# Side-chain replacements in a minibinder against a zinc ribbon protein

The surface that the binder covers on its target, a zinc ribbon domain-containing protein from Cytophagales, consists of short strands, the loops around them and the carboxy-terminal tail. The starting minibinder, 91 residues long, meets it mainly with its second and third helices. All structures and binding outcomes here are computed predictions, not assay results.

Target sequence: MGHKVVCLDCKKSFSQGTDFNDRKEANCPDCGKQMALLPHRFRPPKKSEEKKWETVKFLIDNGFYYQHIYETVTKTINGFTKYENLVPYPDNIRDAKEFVERYKNQARK

Starting binder: SILKAFNKLAKYFDPNEYRFVKAFLQNIITYIKLKRYFKKLIIEFKNTKNKKRKKYLRKQIKKTRKFLKEIKEHLYDISFDVYIIIRAKLA

Predicted starting complex, target first:
């Protein structure tokens, strides 16, 4: 399974292949805008679910591209850094605002 | 070293991305060192005749094998996140 490219304006998701060397961000075939690169496990909302798509856009705009977010980061004496307790992504704007603030040290730019 | 080479690239990464990728590289180094230690434990266990020492080594081998599995599984779990970060820099 590869990754997905998502057009936030058209609310569409396109699957890409598994070849890492061929994965490129692409322009939306419908509107021409640059699409966002998201993990293959991203489950796009239905096009009719406009509030959920607003939440997706808000998260991406704040540096959350559905990468894994961890509640717990532990360093052992042996030099192993362990990332634990995956945090589910919110599906509404109220929870997304709280999520972005709480996990801002794991945002991507 | 690999870490020294990666440190020179710090300016090309967002601080959170840099920290995450650096931790990944450090975990790989830890895994390699632990595999070497595990191999030494196995060799000593096979060559040891003392019952107390052999019992101690068996316990350490079991503990080390479990830790190796944990690190390997963790590296696999986060490897895609590392790939996404690196890919973004090659564009």
């Amino acid at each position: 399974m590869g990754h997905k490219v998502v057009c936030l304006d058209c609310k569409k998701s396109f699957s890409q292949g598994t070849d890492f060397n061929d994965r490129k961000e692409a322009n939306c075939p419908d509107c021409g805008k640059q699409m966002a690169l998201l993990p293959h496990r991203f489950r796009p909302p239905k096009k009719s679910e406009e509030k959920k798509w607003e939440t997706v856009k808000f998260l991406i705009d704040n540096g959350f591209y559905y990468q894994h977010i961890y509640e717990t980061v532990t360093k052992t004496i042996n030099g192993f850094t362990k990332y634990e307790n995956l945090v589910p992504y919110p599906d509404n704007i109220r929870d997304a605002k709280e999520f972005v603030e709480r996990y801002k040290n794991q945002a991507r730019k | 070293s690999i870490l020294k080479a990666f440190n020179k690239l710090a300016k090309y990464f967002d601080p959170n991305e840099y920290r995450f990728v650096k931790a990944f590289l450090q975990n790989i180094i830890t895994y390699i060192k632990l595999k070497r230690y595990f191999k030494k434990l196995i060799i000593e266990f096979k060559n040891t005749k003392n019952k107390k020492r052999k019992k101690y080594l068996r316990k350490q081998i079991k503990k080390t094998r479990k830790f190796l599995k944990e690190i390997k599984e963790h590296l696999y779990d986060i490897s895609f996140d590392v790939y996404i970060i690196i890919r973004a820099k090659l564009a």

Each round makes replacements in the reference, the best binder so far, and is judged against it. The reference changes only where stated.

## Around target His68 and the amino-terminal region

Round 1 makes D81A in helix 3, where binder Asp81 packs against and hydrogen-bonds to target His68. The binder ends up with weaker predicted binding. No reliable pose emerges, suggesting that the carboxylate, which alanine lacks, helps position the helix.

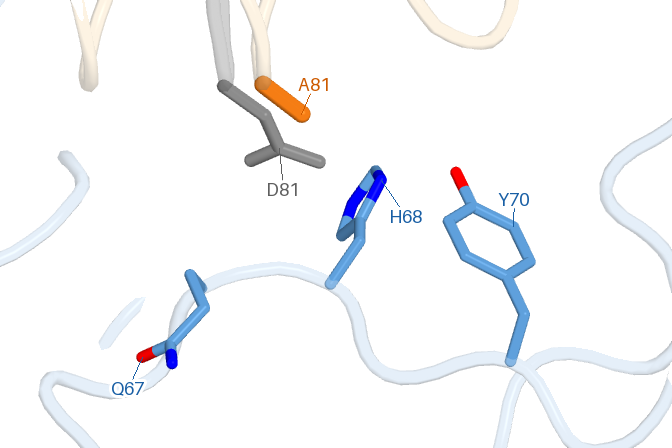
D81A near target Gln67, His68 and Tyr70, with the old side chain gray, the new one orange and target residues blue. These views use one predicted model apiece and draw its polar contacts as dashes; the text counts only contacts that most of the models share.

Round 2 pairs D77M and F80R in helix 3, where Asp77 grazes target His68 and Phe80 rests on target Pro39. The pair strengthens predicted binding and becomes the reference. Met77 lies against target Tyr70, while Arg80 contacts target Met1 and hydrogen-bonds to the Gly2 backbone. Either the new nonpolar contact or the hydrogen bond could be responsible.

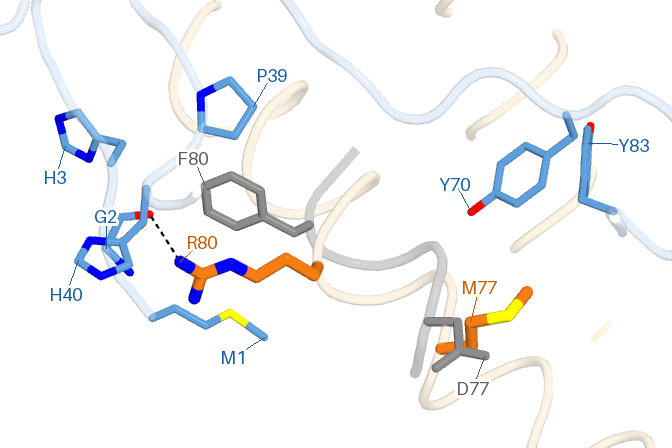
D77M and F80R with target Met1, Gly2, Pro39 and Tyr70.

Round 3 makes R87K further along helix 3, where Arg87 touches target His3. The replacement is expected to leave affinity about intact. Lys87 leans on target Phe20 instead, so the guanidinium group seems dispensable.

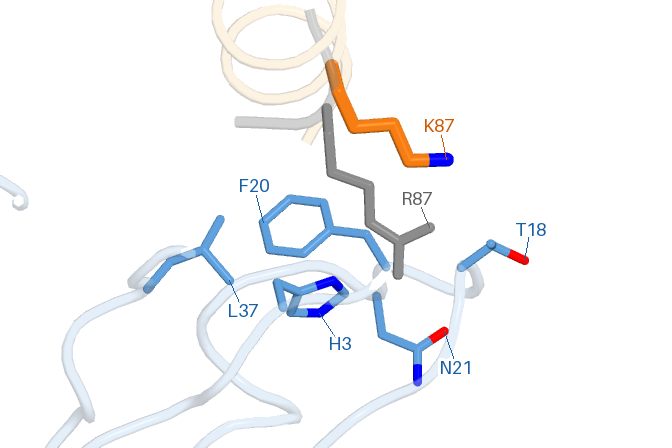
R87K near target His3 and Phe20.

Round 4 combines D14E and Y83F. Asp14, in a binder loop, skims the target's tail from Ala107 to Lys109, and binder Tyr83 in helix 3 contacts target Met1. The binder ends up binding worse in the prediction. Glu14 meets target Lys109 and Phe83 keeps Met1, so the contacts leave the decline unexplained.

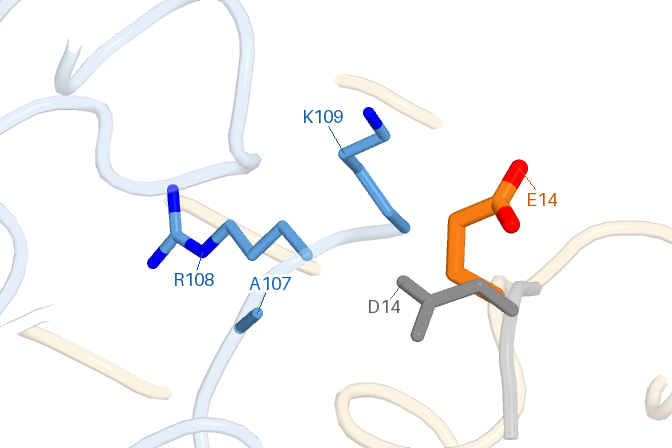
D14E beside target Ala107, Arg108 and Lys109.

Round 5 makes R87L, again replacing the arginine against target His3. This leaves predicted binding essentially unchanged. Leu87 touches target His3 and Leu37, suggesting that the position needs no charge.

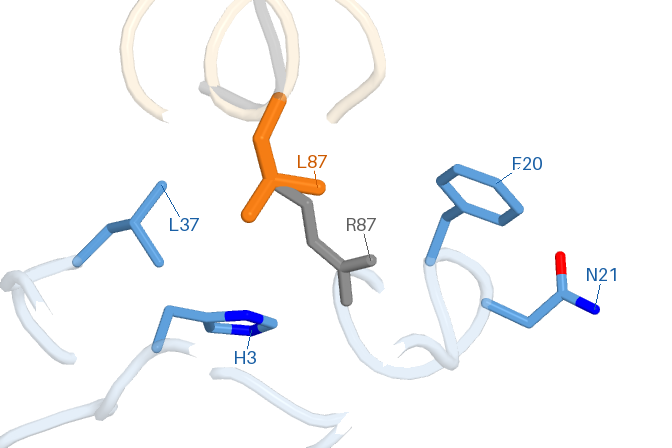
R87L near target His3 and Leu37.

Round 6 applies M77D and R80I to the residues that meet target Tyr70, Met1 and Gly2. The pair is expected to lower affinity. Neither new side chain keeps a steady contact, probably because both are too short, and hydrogen bonds gained elsewhere evidently do not compensate.

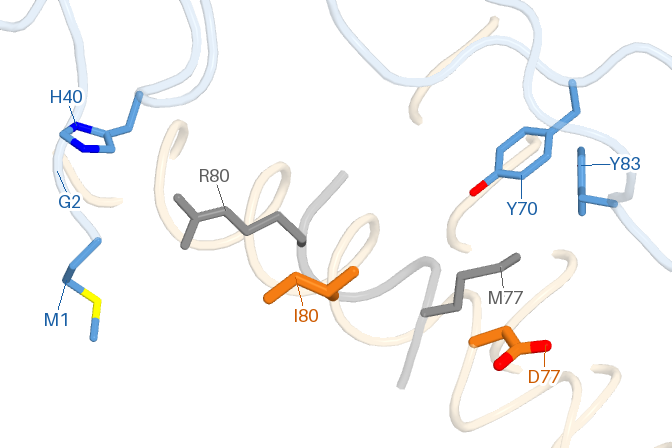
M77D and R80I near target Met1, Gly2 and Tyr70.

## The target's tail and the contacts of helix 3

Round 7 makes D14K at the loop aspartate that brushes the target's tail. The binder ends up with stronger predicted binding, and this design becomes the reference. Lys14 packs against target Lys109, and binder Asn16 gains a backbone-to-backbone hydrogen bond with that residue, although a few other contacts lapse. Lysine may suit the terminal carboxylate of Lys109, but no salt bridge appears to support this.

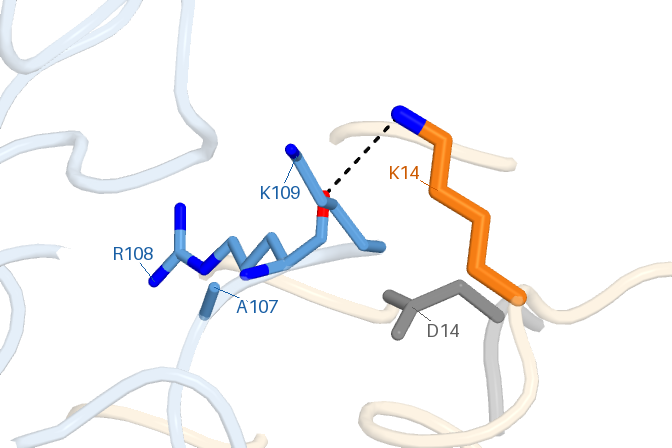
D14K beside target Ala107, Arg108 and Lys109.

Round 8 combines K14N and R80F, replacing side chains that rest on target Lys109 and Met1, respectively. Together they greatly weaken predicted binding. Asn14 hydrogen-bonds to the Lys109 backbone, and binder Phe80 spreads over target Met1 to His3 and Pro39. However, binder Asn16 loses its bond to Lys109, and binder Ile78 leaves target Tyr70 and Tyr83. These losses, or the removal of two positive charges, may outweigh the gains.

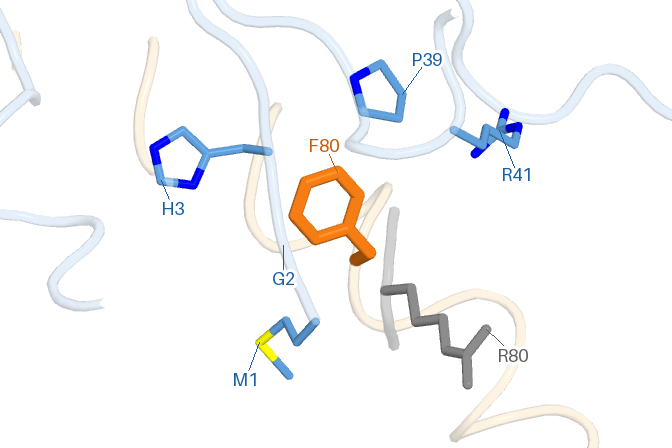
R80F with target Met1, Gly2, His3 and Pro39.

Round 9 makes K14F and E17L. Lys14 contacts target Lys109, and Glu17 in helix 2 contacts target Arg108. The pair is expected to lower affinity. Phe14 still touches Lys109, while Leu17 trades Arg108 for a backbone hydrogen bond with Lys109. Two greasy side chains may suit this charged tail poorly.

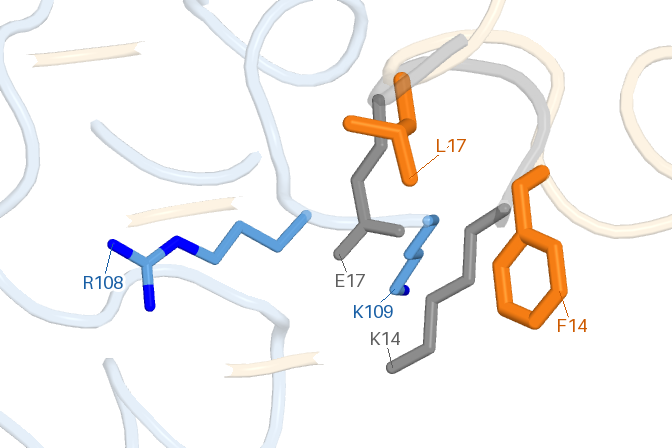
K14F and E17L beside target Arg108 and Lys109.

Round 10 pairs F20L with R87M. Binder Phe20 in helix 2 lies on target Tyr83, while Arg87, in this reference, touches target Phe20 and Leu37 and hydrogen-bonds to the former's backbone. Predicted binding ends up worse. Leu20 retains Tyr83, but Met87 finds no stable partner and binder Asn16 loses its hydrogen bonds to the tail. Since position 87 tolerated lysine and leucine, the lost aromatic ring is a plausible but unproven cause.

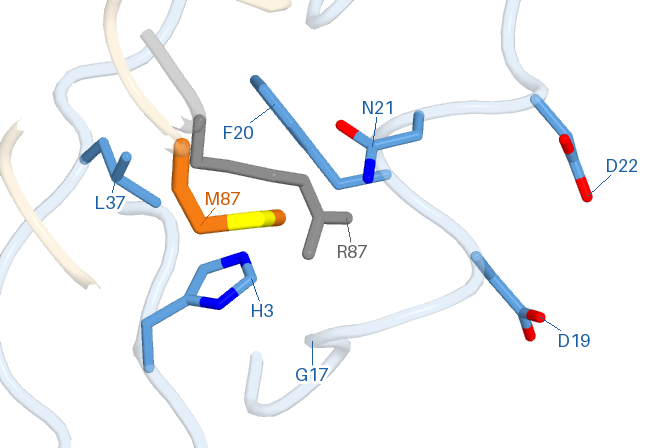
R87M near target His3, Phe20 and Leu37.

Round 11 combines K14E and D81I. Lys14 meets target Lys109, and Asp81 sits against target Gln67 and His68, hydrogen-bonding to the histidine. The replacements sharply weaken predicted binding. The complex has no dependable pose, as with alanine at position 81, though the charge reversal may also contribute.

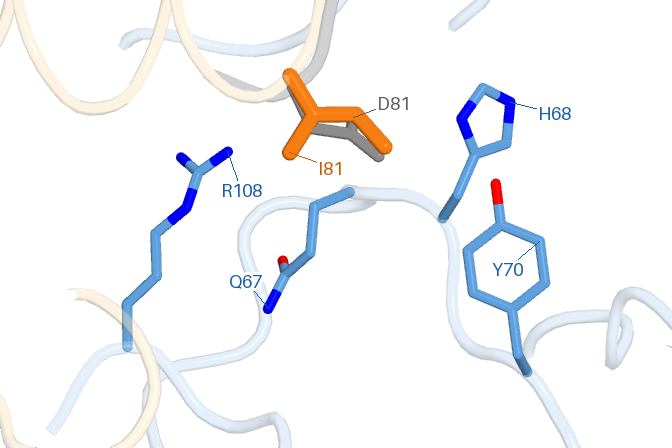
D81I, overlaid on the earlier design's pose, near target Gln67, His68 and Tyr70.

## Target Tyr70, the Phe80 strand and the tail

Round 12 makes H74Y and I78N in helix 3. His74 contacts target Phe80 and Lys82 and hydrogen-bonds to the target's Tyr83 backbone, while Ile78 packs against target Tyr70 and Tyr83. Affinity is expected to fall steeply. Tyr74 preserves the histidine's contacts and Asn78 hydrogen-bonds to Tyr70, but the pose shifts and binder Asn16 loses its former bonds to the tail. A polar residue probably suits these aromatic rings poorly, although tyrosine's bulk could also displace the helix.

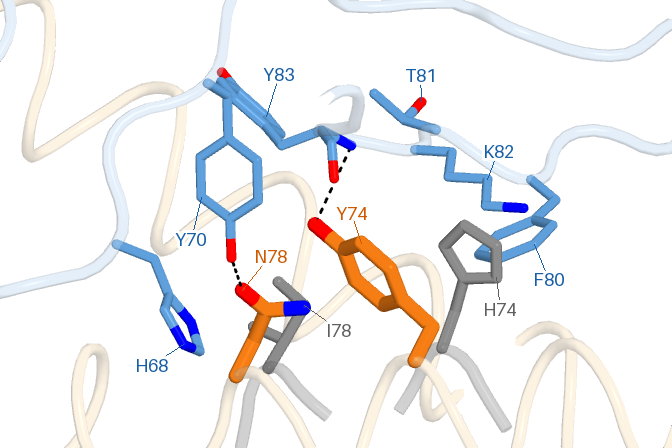
H74Y and I78N with target Tyr70, Phe80, Lys82 and Tyr83.

Round 13 makes P15H and E17D in helix 2, where Pro15 grazes target Lys109 and Glu17 lies against target Arg108. The binder ends up with poorer predicted binding. His15 forms a backbone hydrogen bond with Lys109 and Asp17 a salt bridge with Arg108, while binder Glu70 loses its salt bridge to target Lys82. That loss, or the missing rigidity of proline, may offset the new bonds.

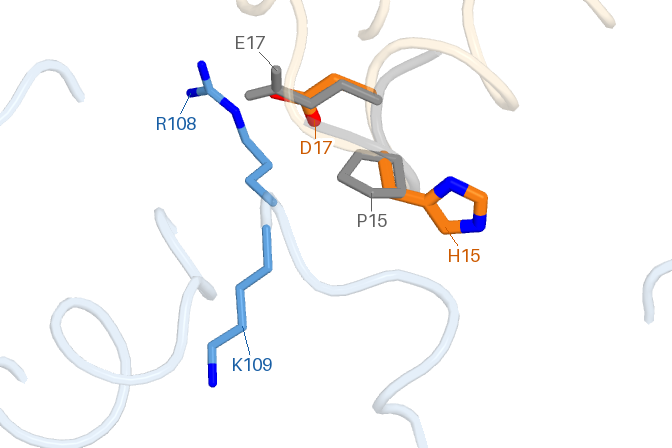
P15H and E17D beside target Arg108 and Lys109.

Round 14 pairs E17I, at the contact with target Arg108, and I78L, against target Tyr70 and Tyr83. The pair leaves predicted binding much as it was. Both new residues keep the same partners, suggesting that position 17 can do without its charge and that leucine supplies comparable nonpolar surface at 78.

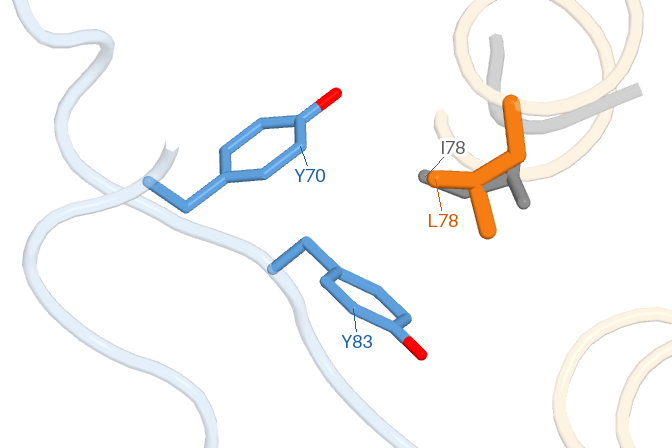
I78L with target Tyr70 and Tyr83.

Round 15 combines E17H and D81T, replacing the acids that meet target Arg108 and target Gln67 and His68, respectively. The pair is expected to lower affinity severely. No trustworthy pose results. Given the earlier tolerance at position 17, the likelier explanation is that threonine's hydroxyl cannot stand in for the Asp81 carboxylate.

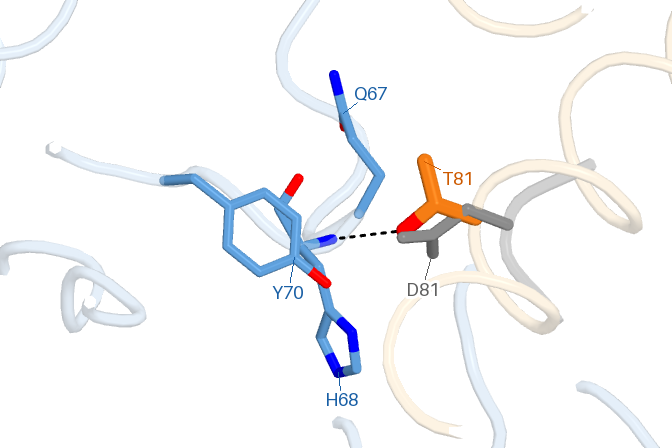
D81T near target Gln67, His68 and Tyr70.

Round 16 makes N16L and D81E. Asn16 in helix 2 touches target Asn105 and hydrogen-bonds to the backbone of target Lys104, Ala107 and Lys109, while Asp81 engages target Gln67 and His68. Predicted binding ends up far worse. Leu16, lacking a side-chain amide, keeps only the Lys109 bond. Glu81 forms salt bridges with target Arg41 and Arg108 but bonds to the backbone of His68 in place of its side chain. Either change could be costly.

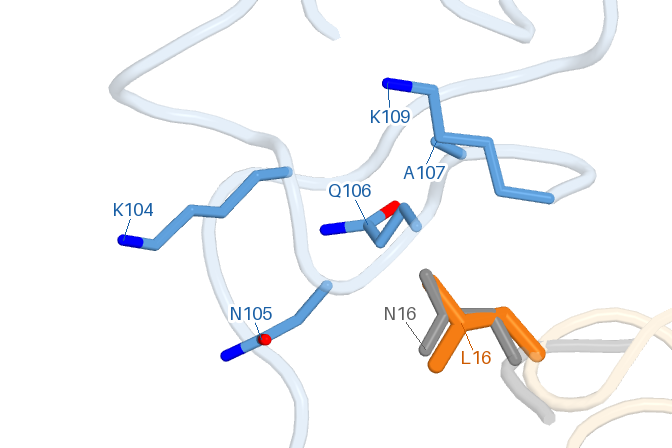
N16L with target Lys104, Asn105, Ala107 and Lys109.

## From target Met1 and His3 to His68

Round 17 makes S79G in helix 3, where Ser79 only brushes target Met1. This leaves predicted binding about unchanged. Gly79 has no lasting contact, consistent with a peripheral position.

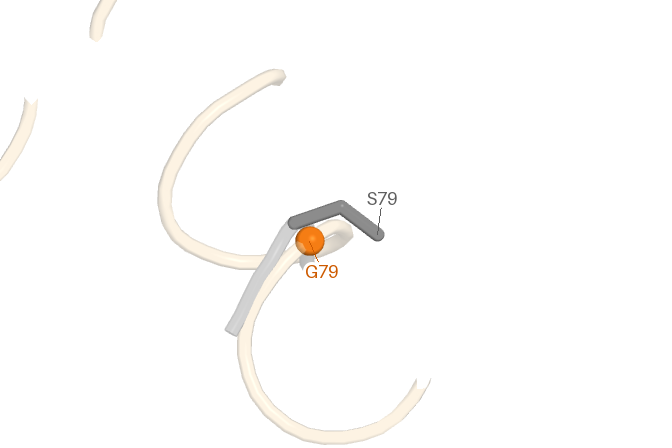
S79G, with no target residue close enough to be drawn.

Round 18 combines I78F and R87W. Ile78 rests on target Tyr70 and Tyr83, and Arg87 on target Phe20 and Leu37. The pair is expected to raise affinity and becomes the reference. Phe78 packs against target His68 and Tyr83. Trp87 covers target His3, Thr18, Phe20, Arg23 and Leu37, and hydrogen-bonds to His3. The broad rings probably fill these sites more fully, although neither replacement is tested alone.

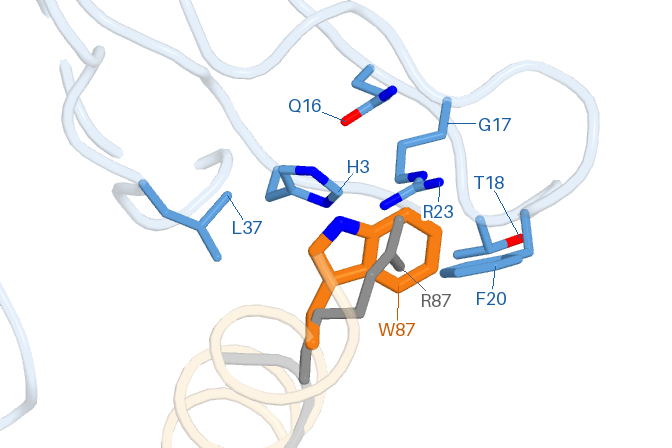
R87W with target His3, Thr18, Phe20, Arg23 and Leu37.

Round 19 makes P15G and D81E. Pro15 skims target Lys109, while Asp81 now forms a salt bridge with target Arg41, touches Gln67 and hydrogen-bonds to both the side chain and backbone of His68. The binder ends up with much weaker predicted binding. No convincing pose is found. Glutamate may be too long for this network, and glycine may loosen the start of helix 2.

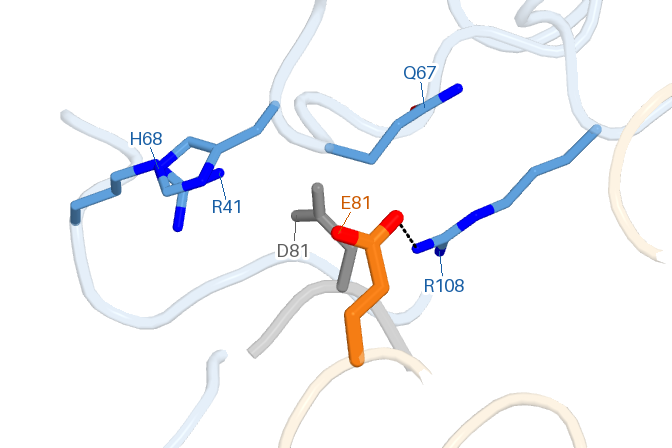
D81E near target Arg41, Gln67, His68 and Arg108.

## The interface as a whole

The best design is that of round 18, carrying D14K, D77M, I78F, F80R and R87W. It is predicted to bind far better than the starting binder, with a confidently modelled interface.

Final binder: SILKAFNKLAKYFKPNEYRFVKAFLQNIITYIKLKRYFKKLIIEFKNTKNKKRKKYLRKQIKKTRKFLKEIKEHLYMFSRDVYIIIWAKLA

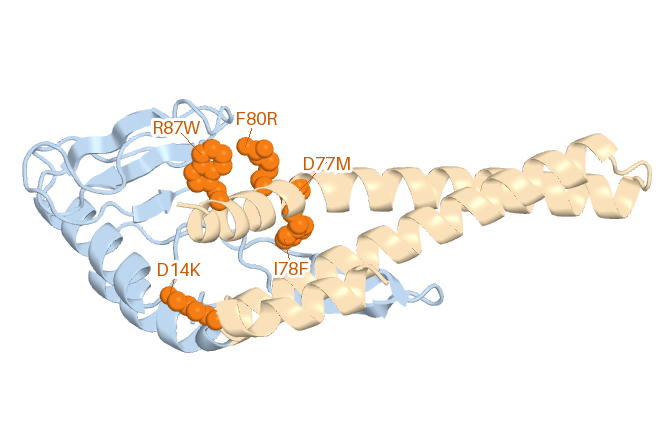
The whole final complex, with the target pale blue, the binder pale orange and side chains that differ from the start as orange spheres.

The predictions most consistently favor aspartate at binder position 81, facing target His68 and Arg41. Every design that replaces it fares worse, even with glutamate, though only alanine is tested alone. Nearby they favor methionine at 77, a nonpolar or aromatic residue at 78, and arginine at 80 reaching target Met1 and Gly2. Position 87 tolerates lysine or leucine, but the best design places tryptophan there, across target His3, Phe20 and Leu37.

At the target's tail, the predictions favor binder Lys14, Pro15 and Asn16, whose amide can bond to the target's backbone. They also favor retaining binder Phe20 and His74 against the strand bearing target Tyr83. Positions 17 and 79 appear more permissive. Acids at 14, polar residues at 78 and nonpolar residues at 16 or 80 seem best avoided, although much of that evidence comes from paired replacements.